Mutating a minibinder against a Vibrio phage protein

The target was a phage protein from Vibrio, or possibly one domain of it.

Target sequence: MFEYIYEGTRHTDTSTDYMSKLGMTDEAIESILQQRDFELSRNYQLRSDAYKRESDPLYIEWQFELESGNSASDDYKKKWMDKVVEIKTRYPLPDGSA

Starting minibinder: MSLFLRIVKELFEKDGDGEELTEEQERLIEENEDEFIELAAEVLKLHKAGRGKAIMKKYDEIEEKYGIEFAFLLREISYAMMFAQ

Folding the sequences together gives this model.
Amino acid sequence: MFEYIYEGTRHTDTSTDYMSKLGMTDEAIESILQQRDFELSRNYQLRSDAYKRESDPLYIEWQFELESGNSASDDYKKKWMDKVVEIKTRYPLPDGSA
Amino acid sequence: MSLFLRIVKELFEKDGDGEELTEEQERLIEENEDEFIELAAEVLKLHKAGRGKAIMKKYDEIEEKYGIEFAFLLREISYAMMFAQ
């Protein structure tokens, strides 16, 4: 969840209406929105990088074992699926607010 | 809301971790619906053909051509479809 500090208080609402009512200048609002967007982009990169490093090799192993007719290929499928779920938990999508 | 976006949201609810799309993500999908459908279908064809290395190359090509957020959403949609099988 994205948070910012304004006049000593923590806030999570990044709508322009909310920030304007706090008395924030347009420049301050733009700075907060840029920081939020940077952090959102970073989470996408972190999850995507984890897929590339950790779960993609497992996917390839599964496909190889499946094509090779290995009767245990389902174990490799489970390893890939479990890693994907783990990665999602580690790097959740940044907007969990209603 | 488009039919495709509705299907994507149902897939995420059914096989996802309860993750919700942001309004910006929904807008991106709606504005590029034909591209998402075509690319997701290509990935699923490669998946059913067992061509995992081709899928990895495809994801890289999509990221380069359309950008990181588009590629991220496409991968997530593809996974939701694969998990639903």

All structures and outcomes described here were computed, not measured.

The first mutant combined E20M+D60E+Y79K. The binder's Glu20, in a loop, and Asp60, in helix 3, only grazed the target's Asp95 and Lys52, respectively, while Tyr79 in helix 4 lay against the target's Tyr51, Trp80 and Val84. This mutant was predicted to bind far more weakly than the starting design and had no reliable pose. A charged lysine seemed a poor fit for that hydrophobic patch, though the other mutations could have contributed.

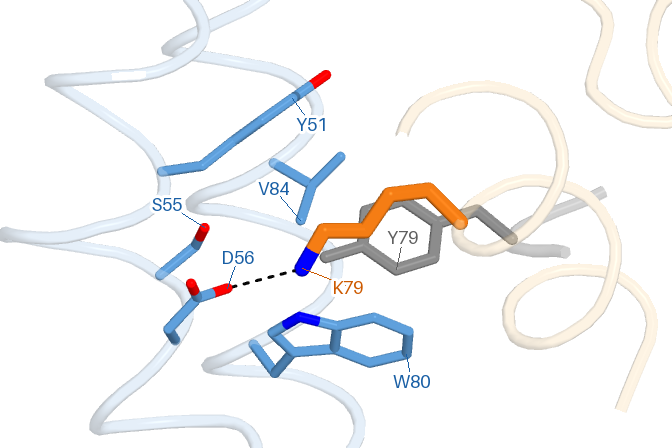
Y79K beside the target's Tyr51, Trp80 and Val84, with the old side chain in gray, the new one in orange and target residues in blue. These views use one predicted model apiece and draw its polar contacts as dashes; the text follows the consensus of the predictions, so the two can differ.

The next mutant was Q25E+K57E+Y79D. Besides Tyr79, it replaced Gln25 in binder helix 2, which hydrogen-bonded to the target's Tyr44, and Lys57 in helix 3, which had no consistent target contact. Following these mutations, predicted binding was much weaker, with no dependable pose. Burying an aspartate among nonpolar groups is costly, which offered one explanation, but Y79D was not isolated.

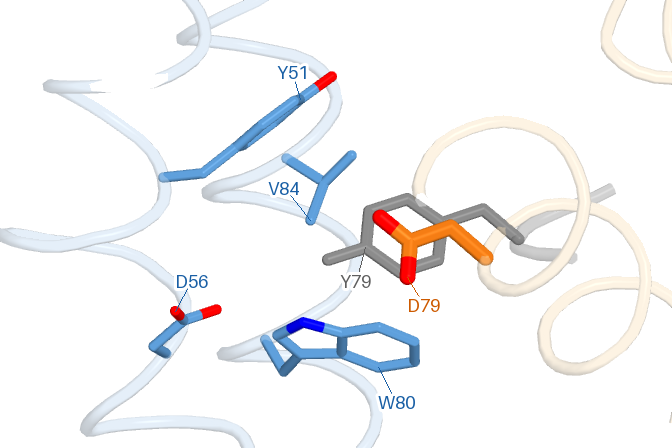
Y79D with the target's Tyr51, Asp56, Trp80 and Val84.

G16P changed a binder loop glycine that made no lasting contact with the target. It was predicted to impair binding severely. The proline made no steady contact either, but the binder's Asp15 gained a salt bridge to the target's Lys88, and Gln25 lost its hydrogen bond to Tyr44. These shifts hardly explained so large a drop; the loop may have needed glycine's backbone freedom.

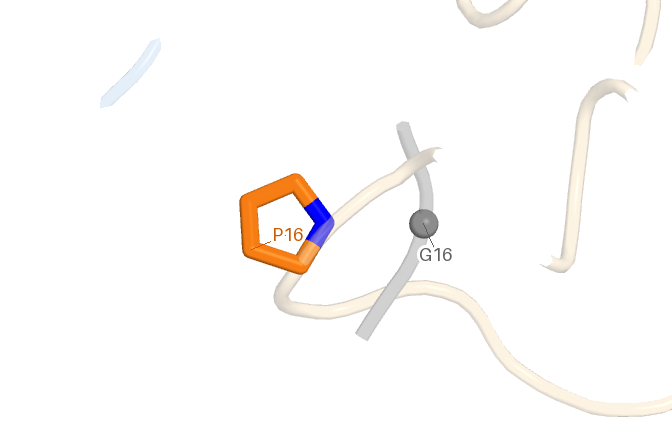
G16P, with the old binder laid onto the new pose and no target residue near enough to draw.

E19Y+Y79A+F83M altered Tyr79 and two other binder residues. Glu19, in the loop, formed a salt bridge with the target's Arg47 and touched Leu93, while Phe83 in helix 4 rested on the target's Trp80, Met81 and Val84. The computed verdict was a large loss, without a credible pose. Removing a charge pair and two aromatic rings together left several plausible causes.

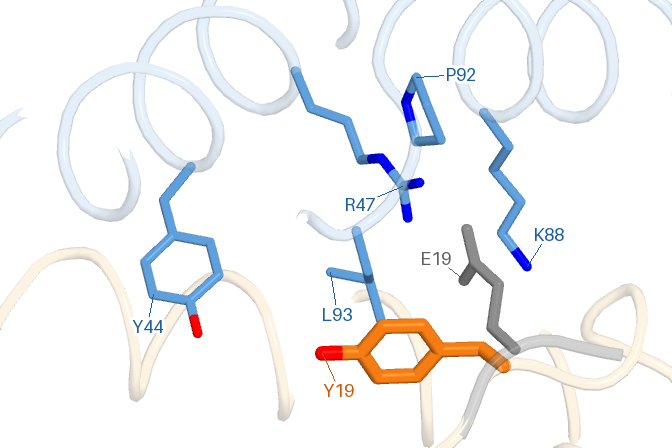
E19Y, laid onto the earlier design's pose, near the target's Arg47, Lys88 and Leu93.

E19D+F72W+F83K changed Glu19 and Phe83 along with Phe72, which sat in binder helix 4 against the target's Tyr44, Arg47 and Leu93. This mutant was predicted to bind far less tightly than the starting design and could not be placed with confidence. Aspartate may have been too short, tryptophan too bulky or lysine too polar.

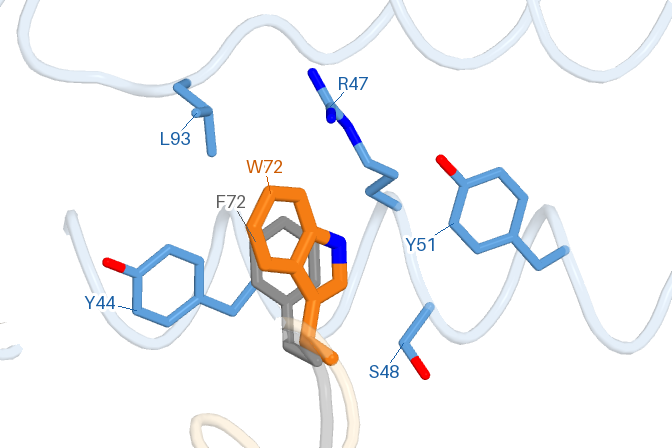
F72W, laid onto the earlier design's pose, among the target's Tyr44, Arg47, Tyr51 and Leu93.

F83L replaced only the binder ring that met the target's Trp80, Met81 and Val84. Taken on its own, it appeared strongly unfavorable for predicted binding, and no trustworthy pose emerged. Leucine is also hydrophobic, so nonpolar character alone was apparently not enough here in the starting design.

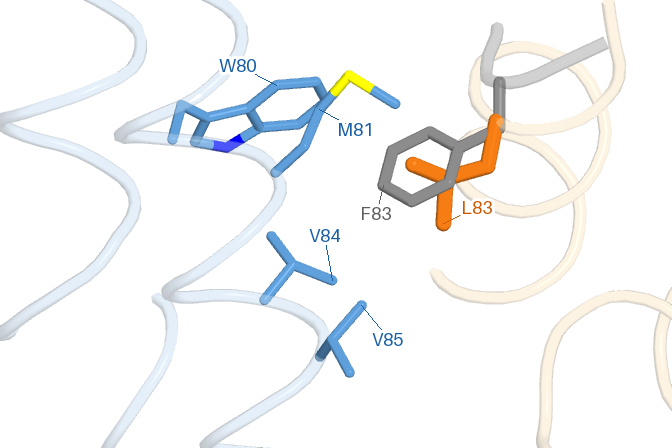
F83L next to the target's Trp80, Met81, Val84 and Val85.

Y79W enlarged the binder ring lying on the target's Tyr51, Trp80 and Val84. The mutant was a weaker predicted binder than the starting design. Tryptophan reached the same partners, but the binder's Met82 lost contact with Trp80, suggesting that the larger ring disturbed the neighboring packing.

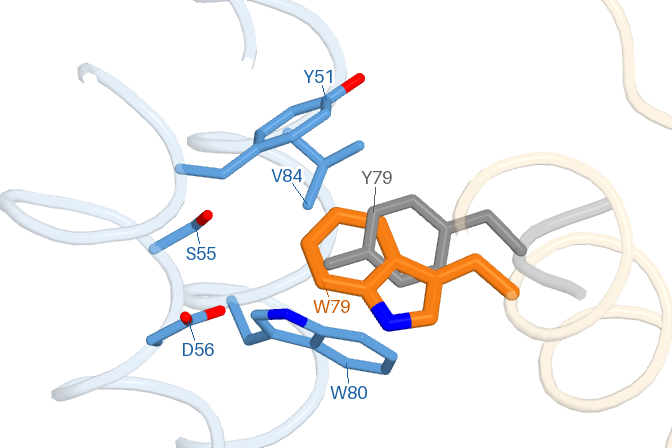
Y79W with the target's Tyr51, Trp80 and Val84.

R75I removed an arginine in binder helix 4 that leaned on the target's Tyr51 and formed a salt bridge with Asp56. After this mutation, modelled binding was far weaker and the pose was uncertain. Isoleucine offers a nonpolar surface but has neither arginine's reach nor its charge, which probably mattered for engaging Asp56.

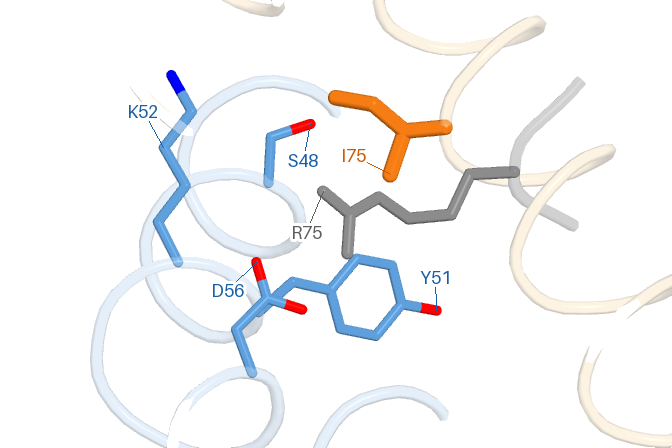
R75I near the target's Tyr51, Lys52 and Asp56.

E69P replaced a glutamate early in binder helix 4 that touched the target's Tyr44. It was predicted to improve binding, and this mutant became the best design so far. Pro69 touched the same tyrosine, so no new partner explained the gain. Proline often suits the first turn of a helix, and it may have steadied the backbone while presenting a nonpolar face to the tyrosine.

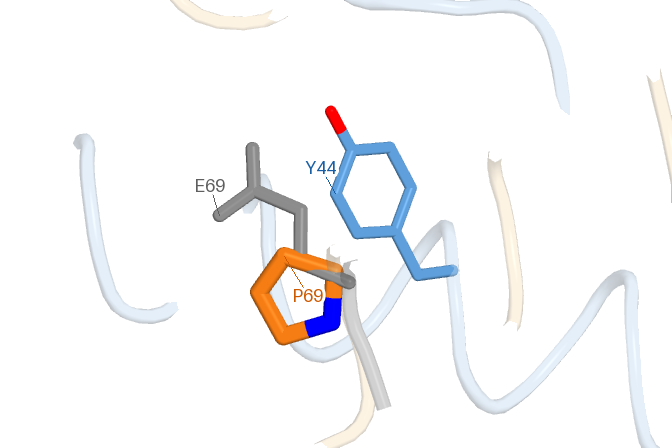
E69P against the target's Tyr44.

G16P+F36M+F83M was built on the E69P design. Neither the binder's Gly16 nor Phe36, in helix 2, had a steady target contact, whereas Phe83 met the target's Trp80, Met81 and Val84. The predicted result was a heavy loss, with no reliable pose. G16P had been damaging alone, so this mutant said little about either methionine.

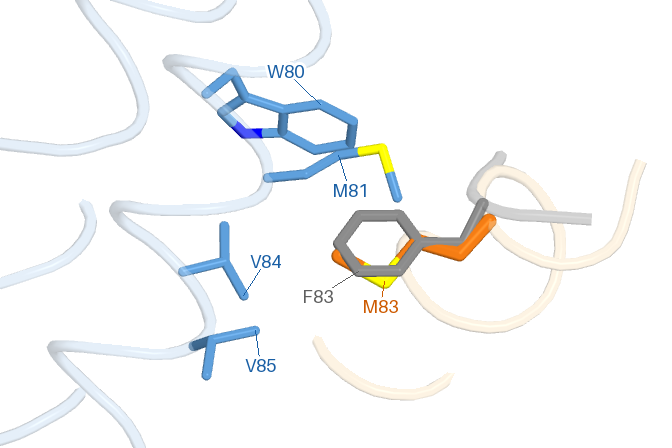
F83M with the target's Trp80, Met81, Val84 and Val85.

R75S put a small polar residue in place of the binder arginine that engaged the target's Tyr51 and Asp56. This mutant was expected to bind far less tightly than the best design so far, and it lacked a convincing pose. With isoleucine and serine both faring badly, the position seemed to need arginine's length, its charge or both.

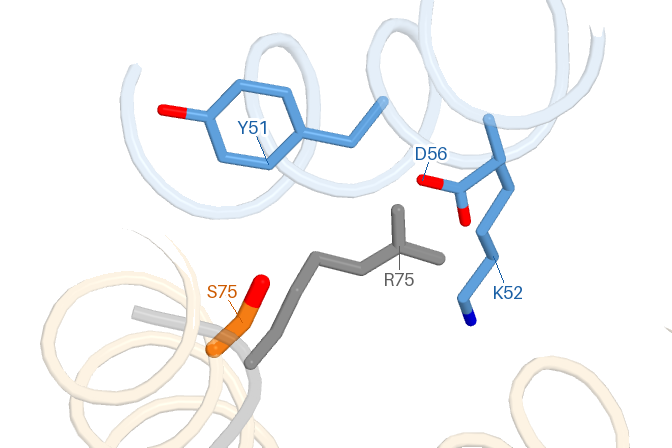
R75S beside the target's Tyr51, Lys52 and Asp56.

Next came G52A+I55L+F72I. In binder helix 3, Gly52 only brushed the target's Tyr59 and Ile60, and Ile55 rested on Tyr59; in helix 4, Phe72 met the target's Tyr44, Arg47 and Leu93. Taken together, the mutations appeared to favor predicted binding, and they joined E69P in the best design so far.

Ala52 and Leu55 both packed against Tyr59. Ile72 kept Tyr44 and Arg47 but traded Leu93 for the target's Ser48 and Tyr51. Elsewhere, the binder's Glu63 gained a hydrogen bond to Ser48 and its Asp17 came against the target's Lys88. The binder's Glu76 went from a salt bridge with Lys88 to simple packing, and Glu19 left Leu93. Alanine and leucine favor helices, and the smaller Ile72 may have let the binder settle closer, but no single mutation could be credited.

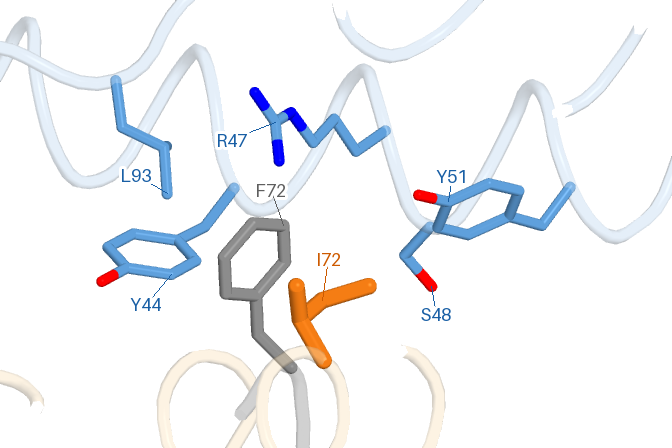
F72I among the target's Tyr44, Arg47, Ser48, Tyr51 and Leu93.

F83I, made on this new design, replaced the binder ring covering the target's Trp80, Met81 and Val84. The mutant was comparable to the best design so far in predicted binding and was not kept. Ile83 touched only Met81. Also lost were the hydrogen bond from the binder's Gln25 to Tyr44 and a backbone hydrogen bond between its Met82 and the target's Lys77. The contacts did not explain why isoleucine was tolerated when leucine had not been, though the improved design may have been more forgiving.

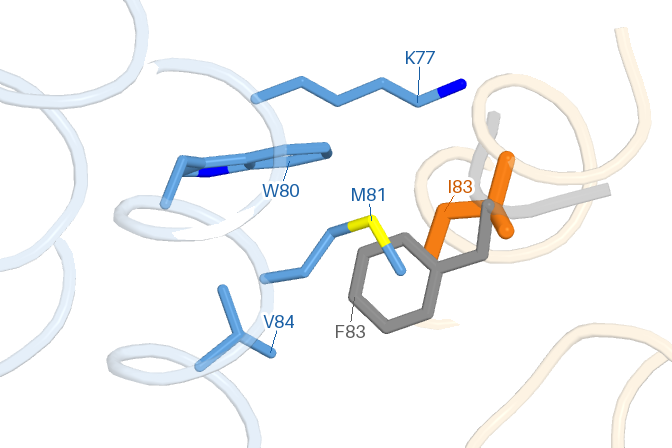
F83I with the target's Lys77, Trp80, Met81 and Val84.

Y79F removed the hydroxyl from the binder ring on the target's Tyr51, Trp80 and Val84. With this mutation, the binder was predicted to bind about as strongly as before, so Tyr79 stayed. Phenylalanine kept the same partners, although Gln25 again lost its hydrogen bond to Tyr44. The ring's size and shape seemed to matter more than the hydroxyl.

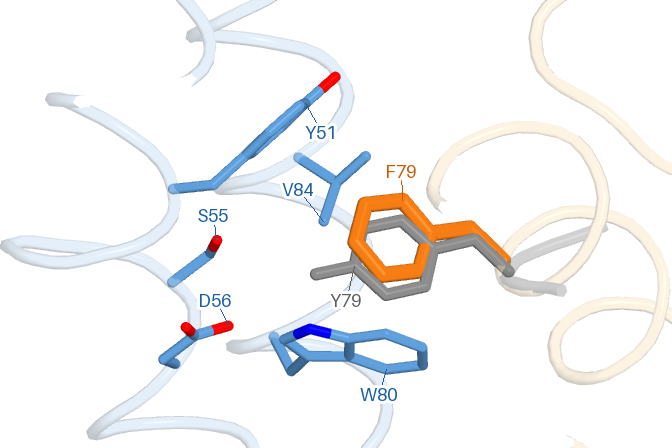
Y79F beside the target's Tyr51, Trp80 and Val84.

D60L+R75K+E76A changed three charged binder residues. Asp60 by now formed a salt bridge with the target's Lys52, and Arg75 engaged Tyr51 and Asp56. Glu76, in helix 4, paired with the target's Arg47, hydrogen-bonded to Tyr51 and lay against both Tyr51 and Lys88. The combination was expected to weaken binding greatly, and it gave no dependable pose. Losing the acidic partners of Lys52 and Arg47 was a plausible cause, leaving open whether lysine alone could replace Arg75.

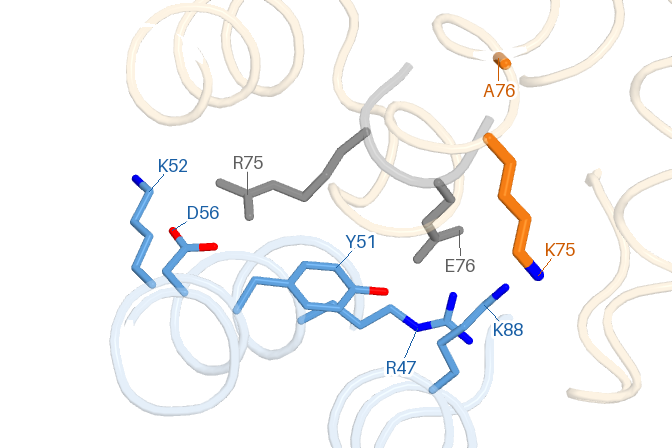
E76A and R75K, laid onto the earlier design's pose, with the target's Arg47, Tyr51, Asp56 and Lys88.

F83Y added a hydroxyl to the binder ring on the target's Trp80, Met81 and Val84. The computed verdict was neutral, and Phe83 was retained. Tyr83 kept Trp80 and Met81 but not Val84, while the Asp17 packing on Lys88 and the backbone hydrogen bond between Met82 and Lys77 disappeared. This position near the binder's C-terminus apparently had room for a hydroxyl but gained nothing from it.

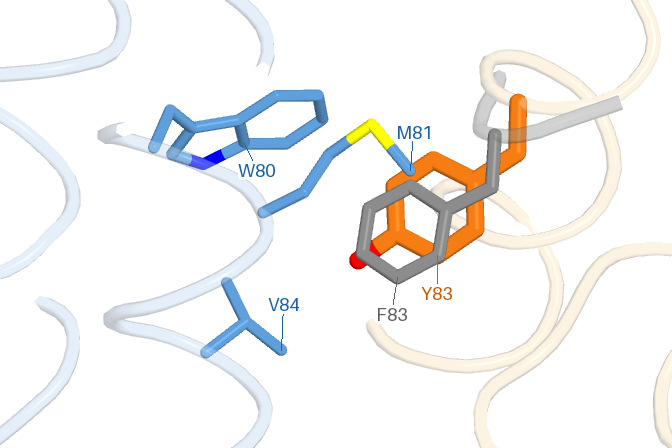
F83Y against the target's Trp80, Met81 and Val84.

The best design overall carried G52A+I55L+E69P+F72I. It was predicted to bind far better than the starting design, with a confidently modelled interface.

Final minibinder: MSLFLRIVKELFEKDGDGEELTEEQERLIEENEDEFIELAAEVLKLHKAGRAKALMKKYDEIEEKYGIPFAILLREISYAMMFAQ

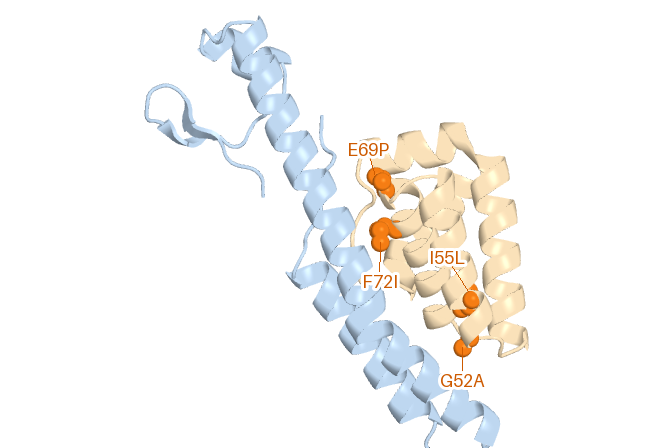
The final complex, with the target in pale blue, the binder in pale orange and side chains that differ from the start as orange spheres.

The predictions favored a binder whose helix 4 carried much of the interface. Position 79 suited tyrosine or phenylalanine against the target's Tyr51, Trp80 and Val84. Position 83 suited phenylalanine near the target's Trp80 and Met81, with tyrosine or isoleucine tolerated in the improved design. Position 75 called for arginine facing the target's Asp56, and position 69 favored proline against Tyr44. Ile72, together with Ala52 and Leu55 on the target's Tyr59, was favored as a set. The best model also kept binder acids opposite the target's basic residues: Glu19 and Glu76 at Arg47, Asp17 and Glu19 at Lys88, and Asp60 and Glu63 at Lys52, though none was tested alone.

The predictions argued against proline at binder position 16, isoleucine or serine at 75, tryptophan at 79 and, at least in the starting design, leucine at 83. Charged or very small residues at 79, lysine at 83 and removal of the interface acids also looked risky, but that evidence came only from combined mutations.